The target is a NifU C-terminal domain-containing protein from Candidatus Uhrbacteria, annotated as part of the NIF system for iron-sulfur cluster assembly. The sequence used may be a single domain of that protein.

Target sequence: MLQEEMLKKIEEALVKIRPLLAQDGGDIELLSFDPGTQMVTVRFLGACQGCPMAQFTLQRIIKTTIQESCPFVTDVILNP

Starting antibody Fv, heavy and light variable domains: VH: EVQLLESGGGLVQPGGSLRLSCAASGFPVDSLSMNWVRQAPGKGLEWVSSISAREGTTYYADSVKGRFTISRDNSKNTLYLQMNSLRAEDTAVYYCAGGSLMMPKSVWGQGTTVTVSS VL: DIQMTQSPSSLSASVGDRVTITCRSSQRVSIFVNWYQQKPGKAPKLLIFVADTLQSGVPSRFRGSGSETDFTLTISGLQPEDSATYYCQQILVLPWTFGGGTKVEIK

Modelled complex:
Amino acid sequence: MLQEEMLKKIEEALVKIRPLLAQDGGDIELLSFDPGTQMVTVRFLGACQGCPMAQFTLQRIIKTTIQESCPFVTDVILNP
Amino acid sequence: EVQLLESGGGLVQPGGSLRLSCAASGFPVDSLSMNWVRQAPGKGLEWVSSISAREGTTYYADSVKGRFTISRDNSKNTLYLQMNSLRAEDTAVYYCAGGSLMMPKSVWGQGTTVTVSS
Amino acid sequence: DIQMTQSPSSLSASVGDRVTITCRSSQRVSIFVNWYQQKPGKAPKLLIFVADTLQSGVPSRFRGSGSETDFTLTISGLQPEDSATYYCQQILVLPWTFGGGTKVEIK
Repeated sequence: MLQEEMLKKIEEALVKIRPLLAQDGGDIELLSFDPGTQMVTVRFLGACQGCPMAQFTLQRIIKTTIQESCPFVTDVILNP
Repeated sequence: EVQLLESGGGLVQPGGSLRLSCAASGFPVDSLSMNWVRQAPGKGLEWVSSISAREGTTYYADSVKGRFTISRDNSKNTLYLQMNSLRAEDTAVYYCAGGSLMMPKSVWGQGTTVTVSS
Repeated sequence: DIQMTQSPSSLSASVGDRVTITCRSSQRVSIFVNWYQQKPGKAPKLLIFVADTLQSGVPSRFRGSGSETDFTLTISGLQPEDSATYYCQQILVLPWTFGGGTKVEIK
């Protein structure tokens, strides 16, 4: 699978949850995908930035959501 | 101590109107996604309407779209549901509820009863 | 709209029993299903958040599982206070539809 196709699939997975984040006053930004480690880096935006405990729960949800359609992803990293 | 308290229910004729209120305490009403959920007598739960945190984007079930309006007044820390053109099938207990994906803690009021009958 | 089909609609079980309630969605909803408990005359109470996360203060005998279209709430070691109606709800796609409910009675 080409890296361009991998990034597209990751973004499509994030699109599924953006409306839910928007309901909470937040959003999410895809920062990078490292094909060597197979790790995705994301950043929470808006209201999501202001609650560290909610960010732990959200990170797990984001990882699960991405891995369901992107099994080539091994982990999701939260960048402040 | 986070609480929600609904009021404004009552008996109304078909075609009539009611305004429900939901007073929030312990949190700003615009800090959570806020919802109205109803339950007809002896029936299950039905999502009715929501208003998003911060931006205040509103959403409606098809069964109430165009007849009901959700709103909030942050200065009174209160959520509202304006119900117009009421029908017999709108008869239910109406709950307000707060919480969403980023807020895994859910808060519900005790409900207020709306009866639409001739 | 996503239809949530819940089964059984009612069940009767003894204290100590293992009870299983299922919920199936008409479309894939990933893990975005909540479970609620509602006792007569009371508001619903959130038990399970996002398929399998137990809410604070909820006894560990409650367990959620599932993904995509098939979800399960399990009560291991049923207690008298678990007599209630249980609802699933998908929270991925508006409108956030509920299942029809499962009434659990103690024999």

The site is mostly helical. One stretch presents Leu20, Gln23 and Asp24 and leads into a glycine loop, while another presents Thr57, Arg60, Ile61, Thr64, Thr65 and Glu68. Initially the heavy chain mainly covers the first stretch and the light chain mainly the second. Numbering is sequential along each chain, antibody residues are marked heavy or light, and unmarked residues belong to the target. Every structure and every gain, loss or tie described here is computed rather than measured.

The first candidate has asparagine in place of heavy Ser52, in CDR-H2, and ranks worse than the starting design. Asparagine rests against Gln23 as serine does, but heavy Tyr59 loses its own contact with that residue. The longer side chain may disturb the fit around the glutamine, and it is not kept.

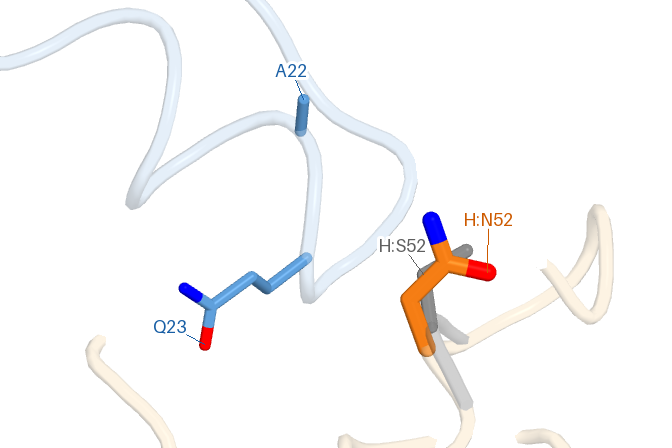
Asparagine (orange) in place of heavy Ser52 (gray), with target Ala22 and Gln23 in blue. Throughout, dashed lines are the polar contacts of just the one model drawn; the discussion ignores those that don't recur across predictions.

Isoleucine in place of heavy Ser33, lysine in place of light Arg28 and leucine in place of light Phe32 together rank better. Heavy Ile33, in CDR-H1, gives up a hydrogen bond to Gln23 but lies against both Gln23 and Asp24. In CDR-L1, light Lys28 reaches the oppositely charged Glu68, where arginine has no lasting contact, and light Leu32 keeps Leu20 and Ile61 while releasing Ile17. Light Ser30 shifts its side-chain hydrogen bond from Glu68 to Thr65 and gains a backbone bond with Glu68. This comparison cannot divide the credit, and all three edits pass into the current lead.

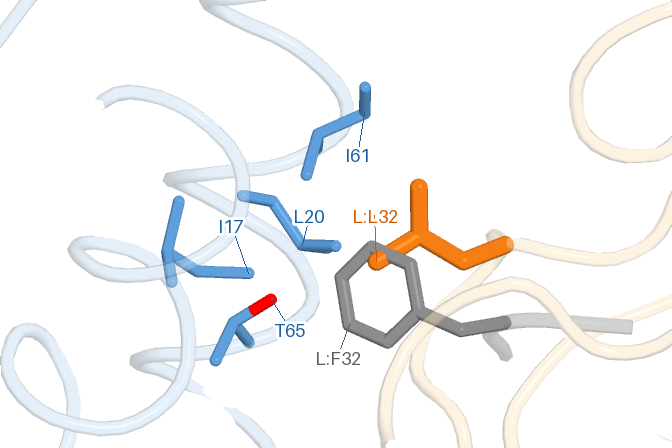
Leucine in place of light Phe32, with target Ile17, Leu20, Ile61 and Thr65.

With histidine in place of light Val50, the design ranks far worse. Valine, in CDR-L2, makes a hydrophobic contact with Ile61, whereas the histidine variant cannot be placed reliably on the target. A larger, more polar ring probably suits this aliphatic surface poorly.

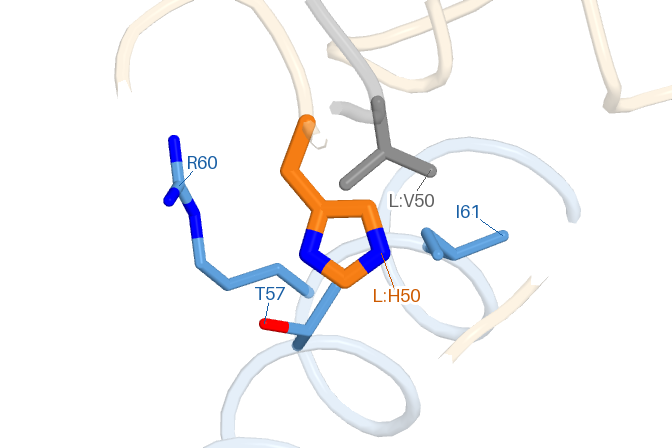
Histidine in place of light Val50, with target Thr57, Arg60 and Ile61.

Restoring phenylalanine in place of light Leu32 ranks far worse. Leucine sits against Leu20 and Ile61, and without it the modelled complex becomes uncertain. Because this candidate isolates one of the three earlier edits, it shows that the current lead depends on the leucine. Phenylalanine is accommodated in the starting design, so its cost appears to depend on the accompanying residues.

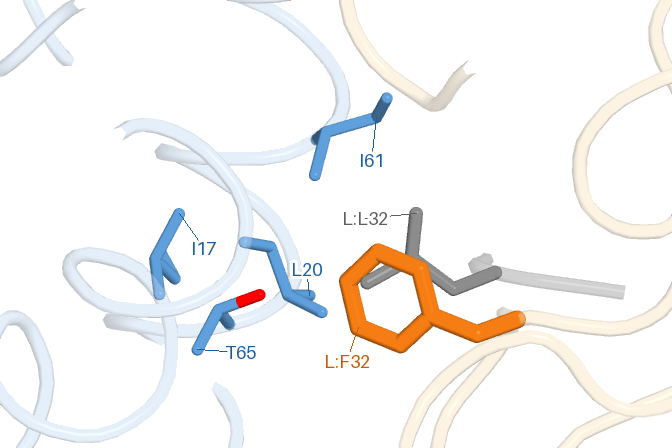
Phenylalanine in place of light Leu32, with target Ile17, Leu20, Ile61 and Thr65.

The next candidate combines glycine in place of heavy Ala53 with tyrosine in place of heavy Leu101, and it ranks worse. Alanine, in CDR-H2, forms a backbone-to-backbone hydrogen bond with Gln23 and touches Asp24, while glycine only grazes Gln23. In CDR-H3, tyrosine retains Leu20 and the backbone bond to Asp24 but loses Leu58. Heavy Ile33 also parts from Asp24, and light Phe49 from Thr57. Either a looser CDR-H2 or a hydroxyl group among hydrophobic residues could be responsible.

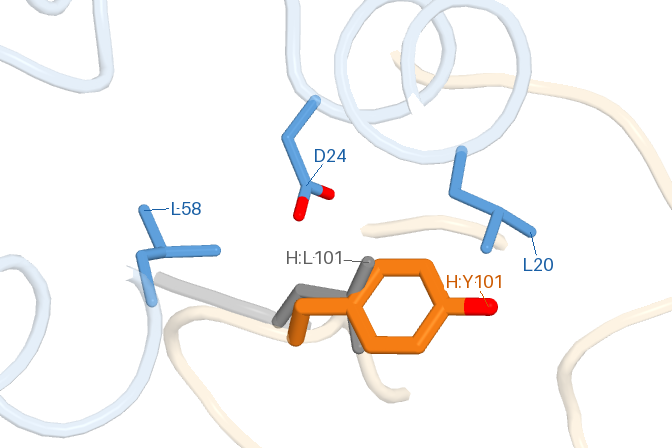
Tyrosine in place of heavy Leu101, with target Leu20, Asp24 and Leu58.

Tyrosine in place of heavy Ser100 ranks far worse. This CDR-H3 serine hydrogen-bonds to Asp24, and the tyrosine variant yields no dependable binding geometry. Both residues carry a hydroxyl, but tyrosine holds it much farther from the backbone, on a ring that probably lacks room here.

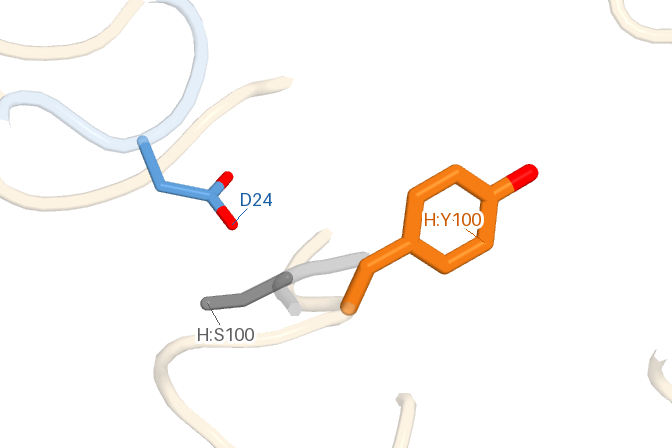
Tyrosine in place of heavy Ser100, beside target Asp24.

A candidate with arginine in place of heavy Pro104 ranks better. Neither residue holds a steady contact with the target at this stage, so the contacts do not explain the gain. Removing proline may let CDR-H3 settle differently, or the added charge may help. The arginine joins the current lead.

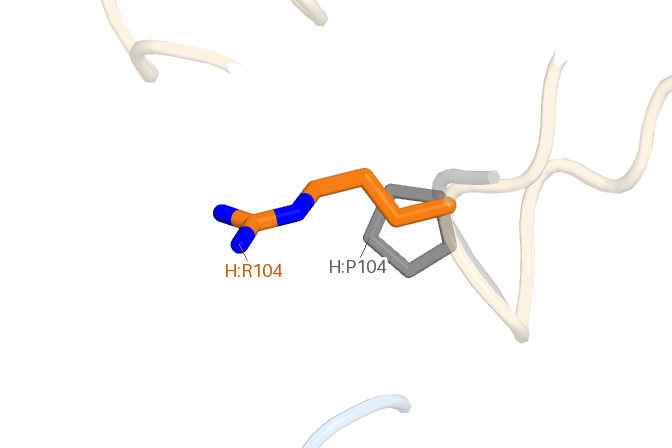
Arginine in place of heavy Pro104, with no target residue near enough to be drawn.

Tyrosines in place of both light Ile31 and light Leu32 rank far worse. Isoleucine spans Arg60, Ile61 and Thr64, whereas its replacement meets only Thr64. Light Tyr32 still touches Leu20 and Ile61. Across the interface, heavy Leu101 loses Leu58 and Ile61, and heavy Tyr59 loses Gln23. New contacts from heavy Arg54 to Gly25 and heavy Met103 to Ala54 do not compensate. The paired rings may shift the antibody on the helices, although their separate effects are unknown.

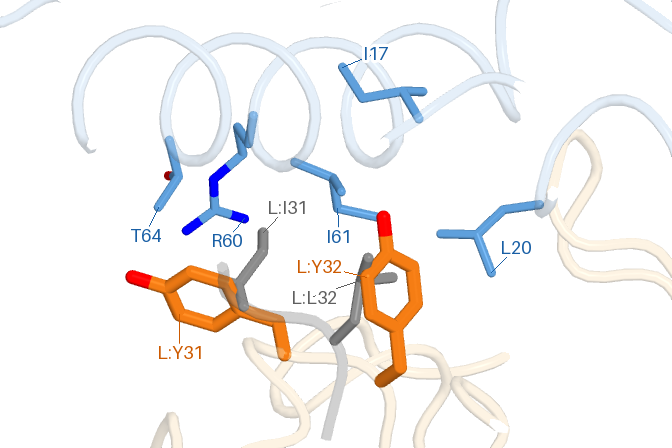
Tyrosines in place of light Ile31 and Leu32, with target Ile17, Leu20, Arg60, Ile61 and Thr64.

When the edit is tyrosine in place of heavy Ile33, the design ranks worse. Isoleucine contacts Gln23 and Asp24, but tyrosine keeps only Gln23, and the hydrogen bond from heavy Ser100 to Asp24 disappears. The ring plausibly interferes with the close approach that this bond needs.

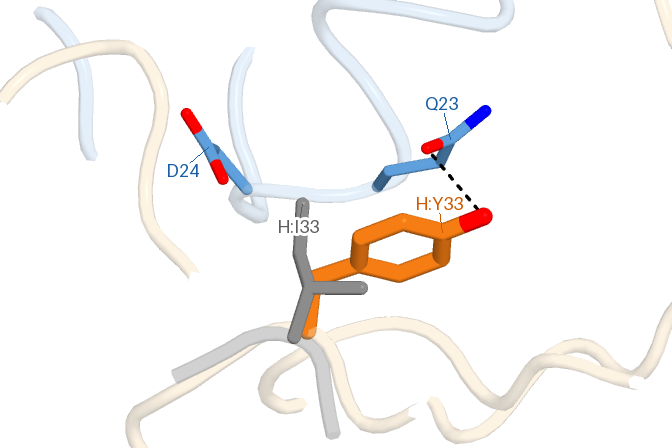
Tyrosine in place of heavy Ile33, with target Gln23 and Asp24.

Aspartate in place of heavy Tyr59, paired with phenylalanine in place of heavy Leu101, ranks about level with the current lead. The short aspartate, in CDR-H2, all but loses Gln23. Phenylalanine preserves leucine's contacts with Leu20, Leu58 and Ile61 and its backbone bond to Asp24, and adds packing against Leu21 and Asp24. Light Val50 gains a backbone hydrogen bond with Arg60. A nonpolar ring therefore seems to fit, though a gain and a loss could be cancelling. Neither edit is kept.

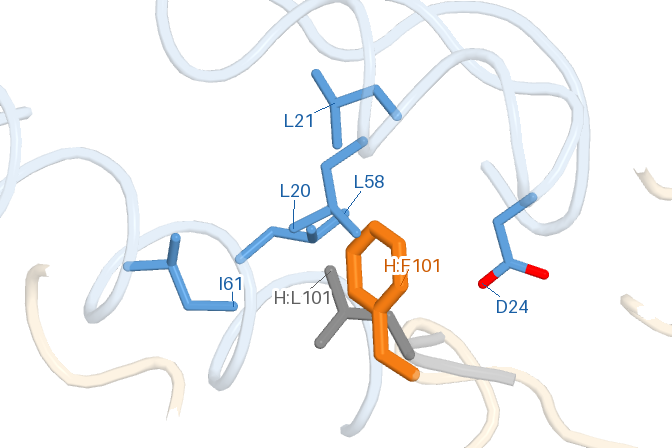
Phenylalanine in place of heavy Leu101, with target Leu20, Leu21, Asp24, Leu58 and Ile61.

Serine in place of heavy Met103 and phenylalanine in place of light Ile91 leave the ranking essentially unchanged. Heavy position 103, in CDR-H3, has no stable target contact with either residue. In CDR-L3, phenylalanine turns a marginal approach to Leu20 into a packing contact. The added hydrophobic contact brings no net benefit in this pairing, and the current lead stands.

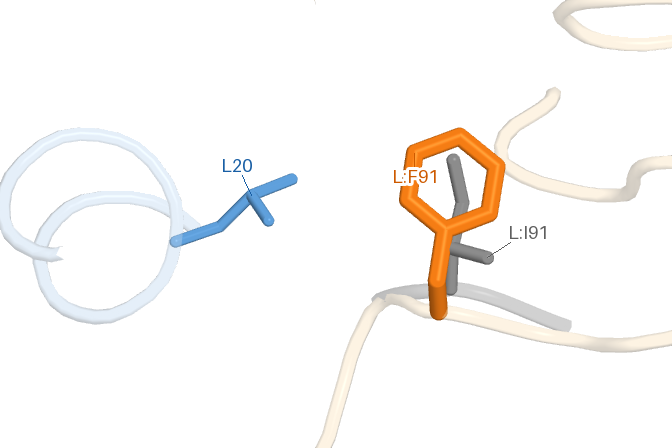
Phenylalanine in place of light Ile91, beside target Leu20.

Another candidate carries asparagine in place of heavy Ser52, arginine in place of heavy Glu55 and glutamine in place of heavy Met103, and it ranks worse. Heavy position 52 stays against Gln23, and the other two positions lack lasting target contacts both before and after. The result agrees with the earlier asparagine candidate, but the contacts identify no cause.

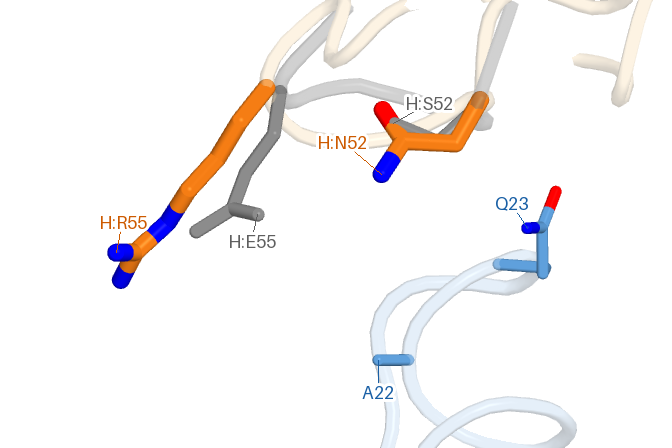
Asparagine in place of heavy Ser52 and arginine in place of heavy Glu55, with target Ala22 and Gln23.

Tyrosine in place of light Lys28 ranks far worse. The ring still meets Glu68, but the positive charge is gone, and light Ser30 loses both its packing against Thr65 and its backbone bond with Glu68. The damage may come largely from unsettling that nearby serine.

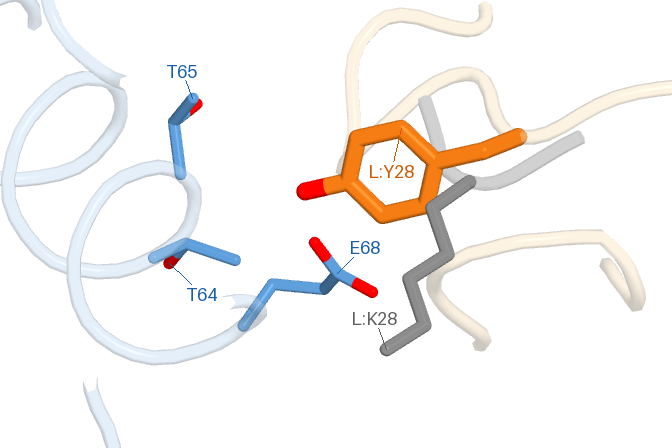
Tyrosine in place of light Lys28, with target Thr64, Thr65 and Glu68.

Prolines in place of heavy Ser52 and light Lys28 rank about the same as the current lead. Heavy Pro52 maintains contact with Gln23, although heavy Tyr59 loses it. Light Pro28 scarcely reaches Glu68, yet light Ser30 keeps its contacts. This suggests that lysine's charge is dispensable, at least in this combination, and that tyrosine's cost arises more from its bulk. The prolines are not carried forward.

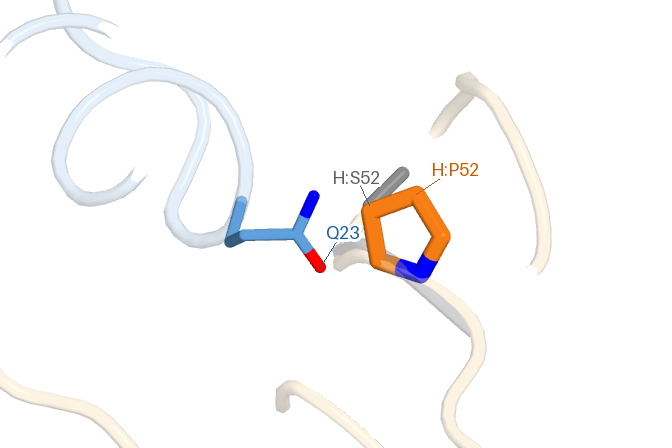
Proline in place of heavy Ser52, beside target Gln23.

With histidine in place of heavy Ser100, the candidate ranks worse. Histidine lies against Asp24 but does not reproduce serine's hydrogen bond. Taken with the tyrosine result, this points to a position that needs a small hydrogen-bond donor next to the carboxylate.

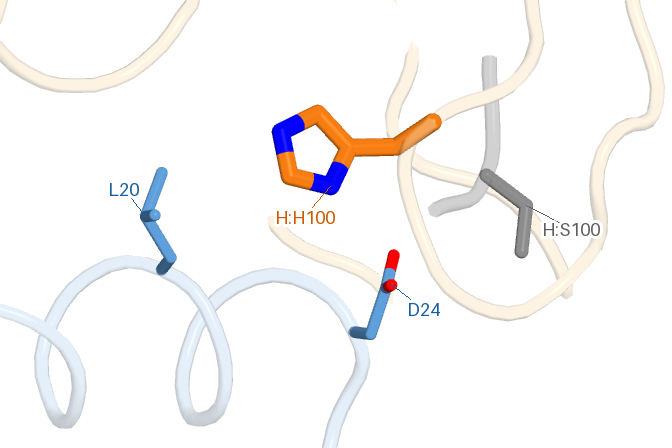
Histidine in place of heavy Ser100, with target Leu20 and Asp24.

Glycine in place of light Ser30 ranks far worse. Serine hydrogen-bonds to Thr65 and the backbone of Ile61, rests against Thr65, and uses its own backbone to bond with Glu68. Glycine retains only a glancing contact with Thr64, and the framework residue light Glu68 no longer lies against target Glu68. Losing the hydroxyl while gaining flexibility probably unfastens CDR-L1 from this helix.

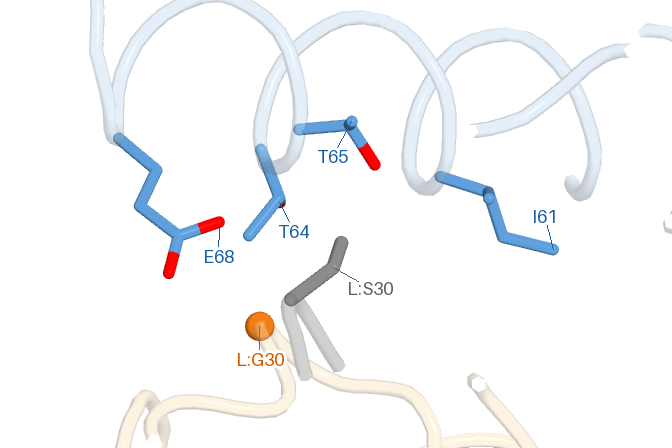
Glycine in place of light Ser30, with target Ile61, Thr64, Thr65 and Glu68.

Asparagine in place of heavy Ser52, now with phenylalanine in place of heavy Gly99, ranks better. Asparagine keeps the Gln23 contact, and phenylalanine, like glycine, only brushes Asp24. Nearby in CDR-H3, heavy Met102 exchanges Ala47 for Phe44 and heavy Leu101 leaves Leu58, while light Trp96 leaves Gln23. The earlier asparagine candidates rank worse, so an indirect effect of phenylalanine on the loop is plausible, but that edit is not tested alone. Both edits enter the current lead.

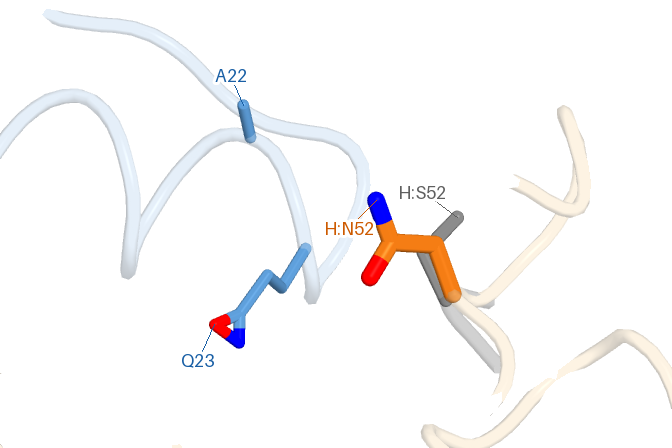
Asparagine in place of heavy Ser52, with target Ala22 and Gln23.

Aspartate in place of heavy Leu101 ranks far worse. Leucine contacts Leu20 and Ile61 and bonds to Asp24 through its backbone, whereas the aspartate variant has no trustworthy placement on the target. A carboxylate here would face hydrophobic residues and lie near the like charge of Asp24, which probably explains the drop.

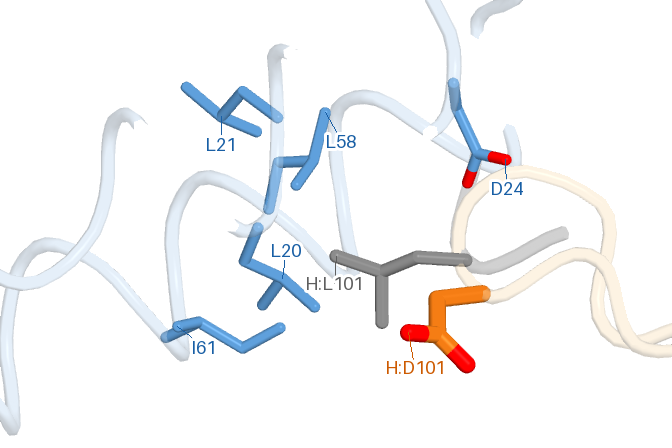
Aspartate in place of heavy Leu101, with target Leu20, Leu21, Asp24, Leu58 and Ile61.

The best design overall is the current lead, which ranks far better than the start and has a confidently predicted interface. It carries heavy Ile33, Asn52, Phe99 and Arg104 with light Lys28 and Leu32. In this model, heavy Arg104 hydrogen-bonds to Thr57 and light Lys28 to the backbone of Glu68, while Arg60 forms a salt bridge with light Asp52 and a hydrogen bond with light Thr53.

Final sequences: VH: EVQLLESGGGLVQPGGSLRLSCAASGFPVDSLIMNWVRQAPGKGLEWVSSINAREGTTYYADSVKGRFTISRDNSKNTLYLQMNSLRAEDTAVYYCAGFSLMMRKSVWGQGTTVTVSS VL: DIQMTQSPSSLSASVGDRVTITCRSSQKVSILVNWYQQKPGKAPKLLIFVADTLQSGVPSRFRGSGSETDFTLTISGLQPEDSATYYCQQILVLPWTFGGGTKVEIK

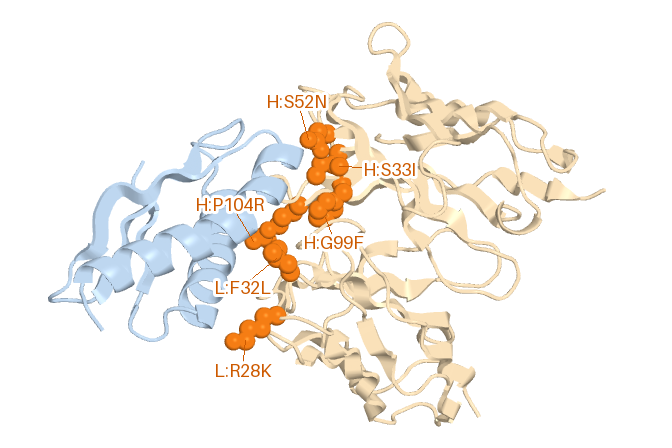
The final complex, with the target in pale blue, the antibody in pale orange and side chains that differ from the start as orange spheres.

The predictions favor a binder that covers a hydrophobic patch and anchors itself on either side. Over Leu20 and Ile61, they favor aliphatic side chains at light 31, 32 and 50 and a nonpolar residue at heavy 101, where leucine serves and phenylalanine appears tolerated. At Gln23 and Asp24, they favor a small donor such as serine at heavy 100 and isoleucine over tyrosine at heavy 33, with backbone hydrogen bonds from heavy 53, 101 and 102 preserved. At Thr65 and Glu68, they favor serine at light 30. Arginine is preferred to proline at heavy 104, while phenylalanine at heavy 99 is supported only alongside asparagine at heavy 52. The changes they disfavor most are charge or a polar ring against the hydrophobic patch, aromatic bulk at light 28, light 32 or heavy 100, and loss of either anchoring serine.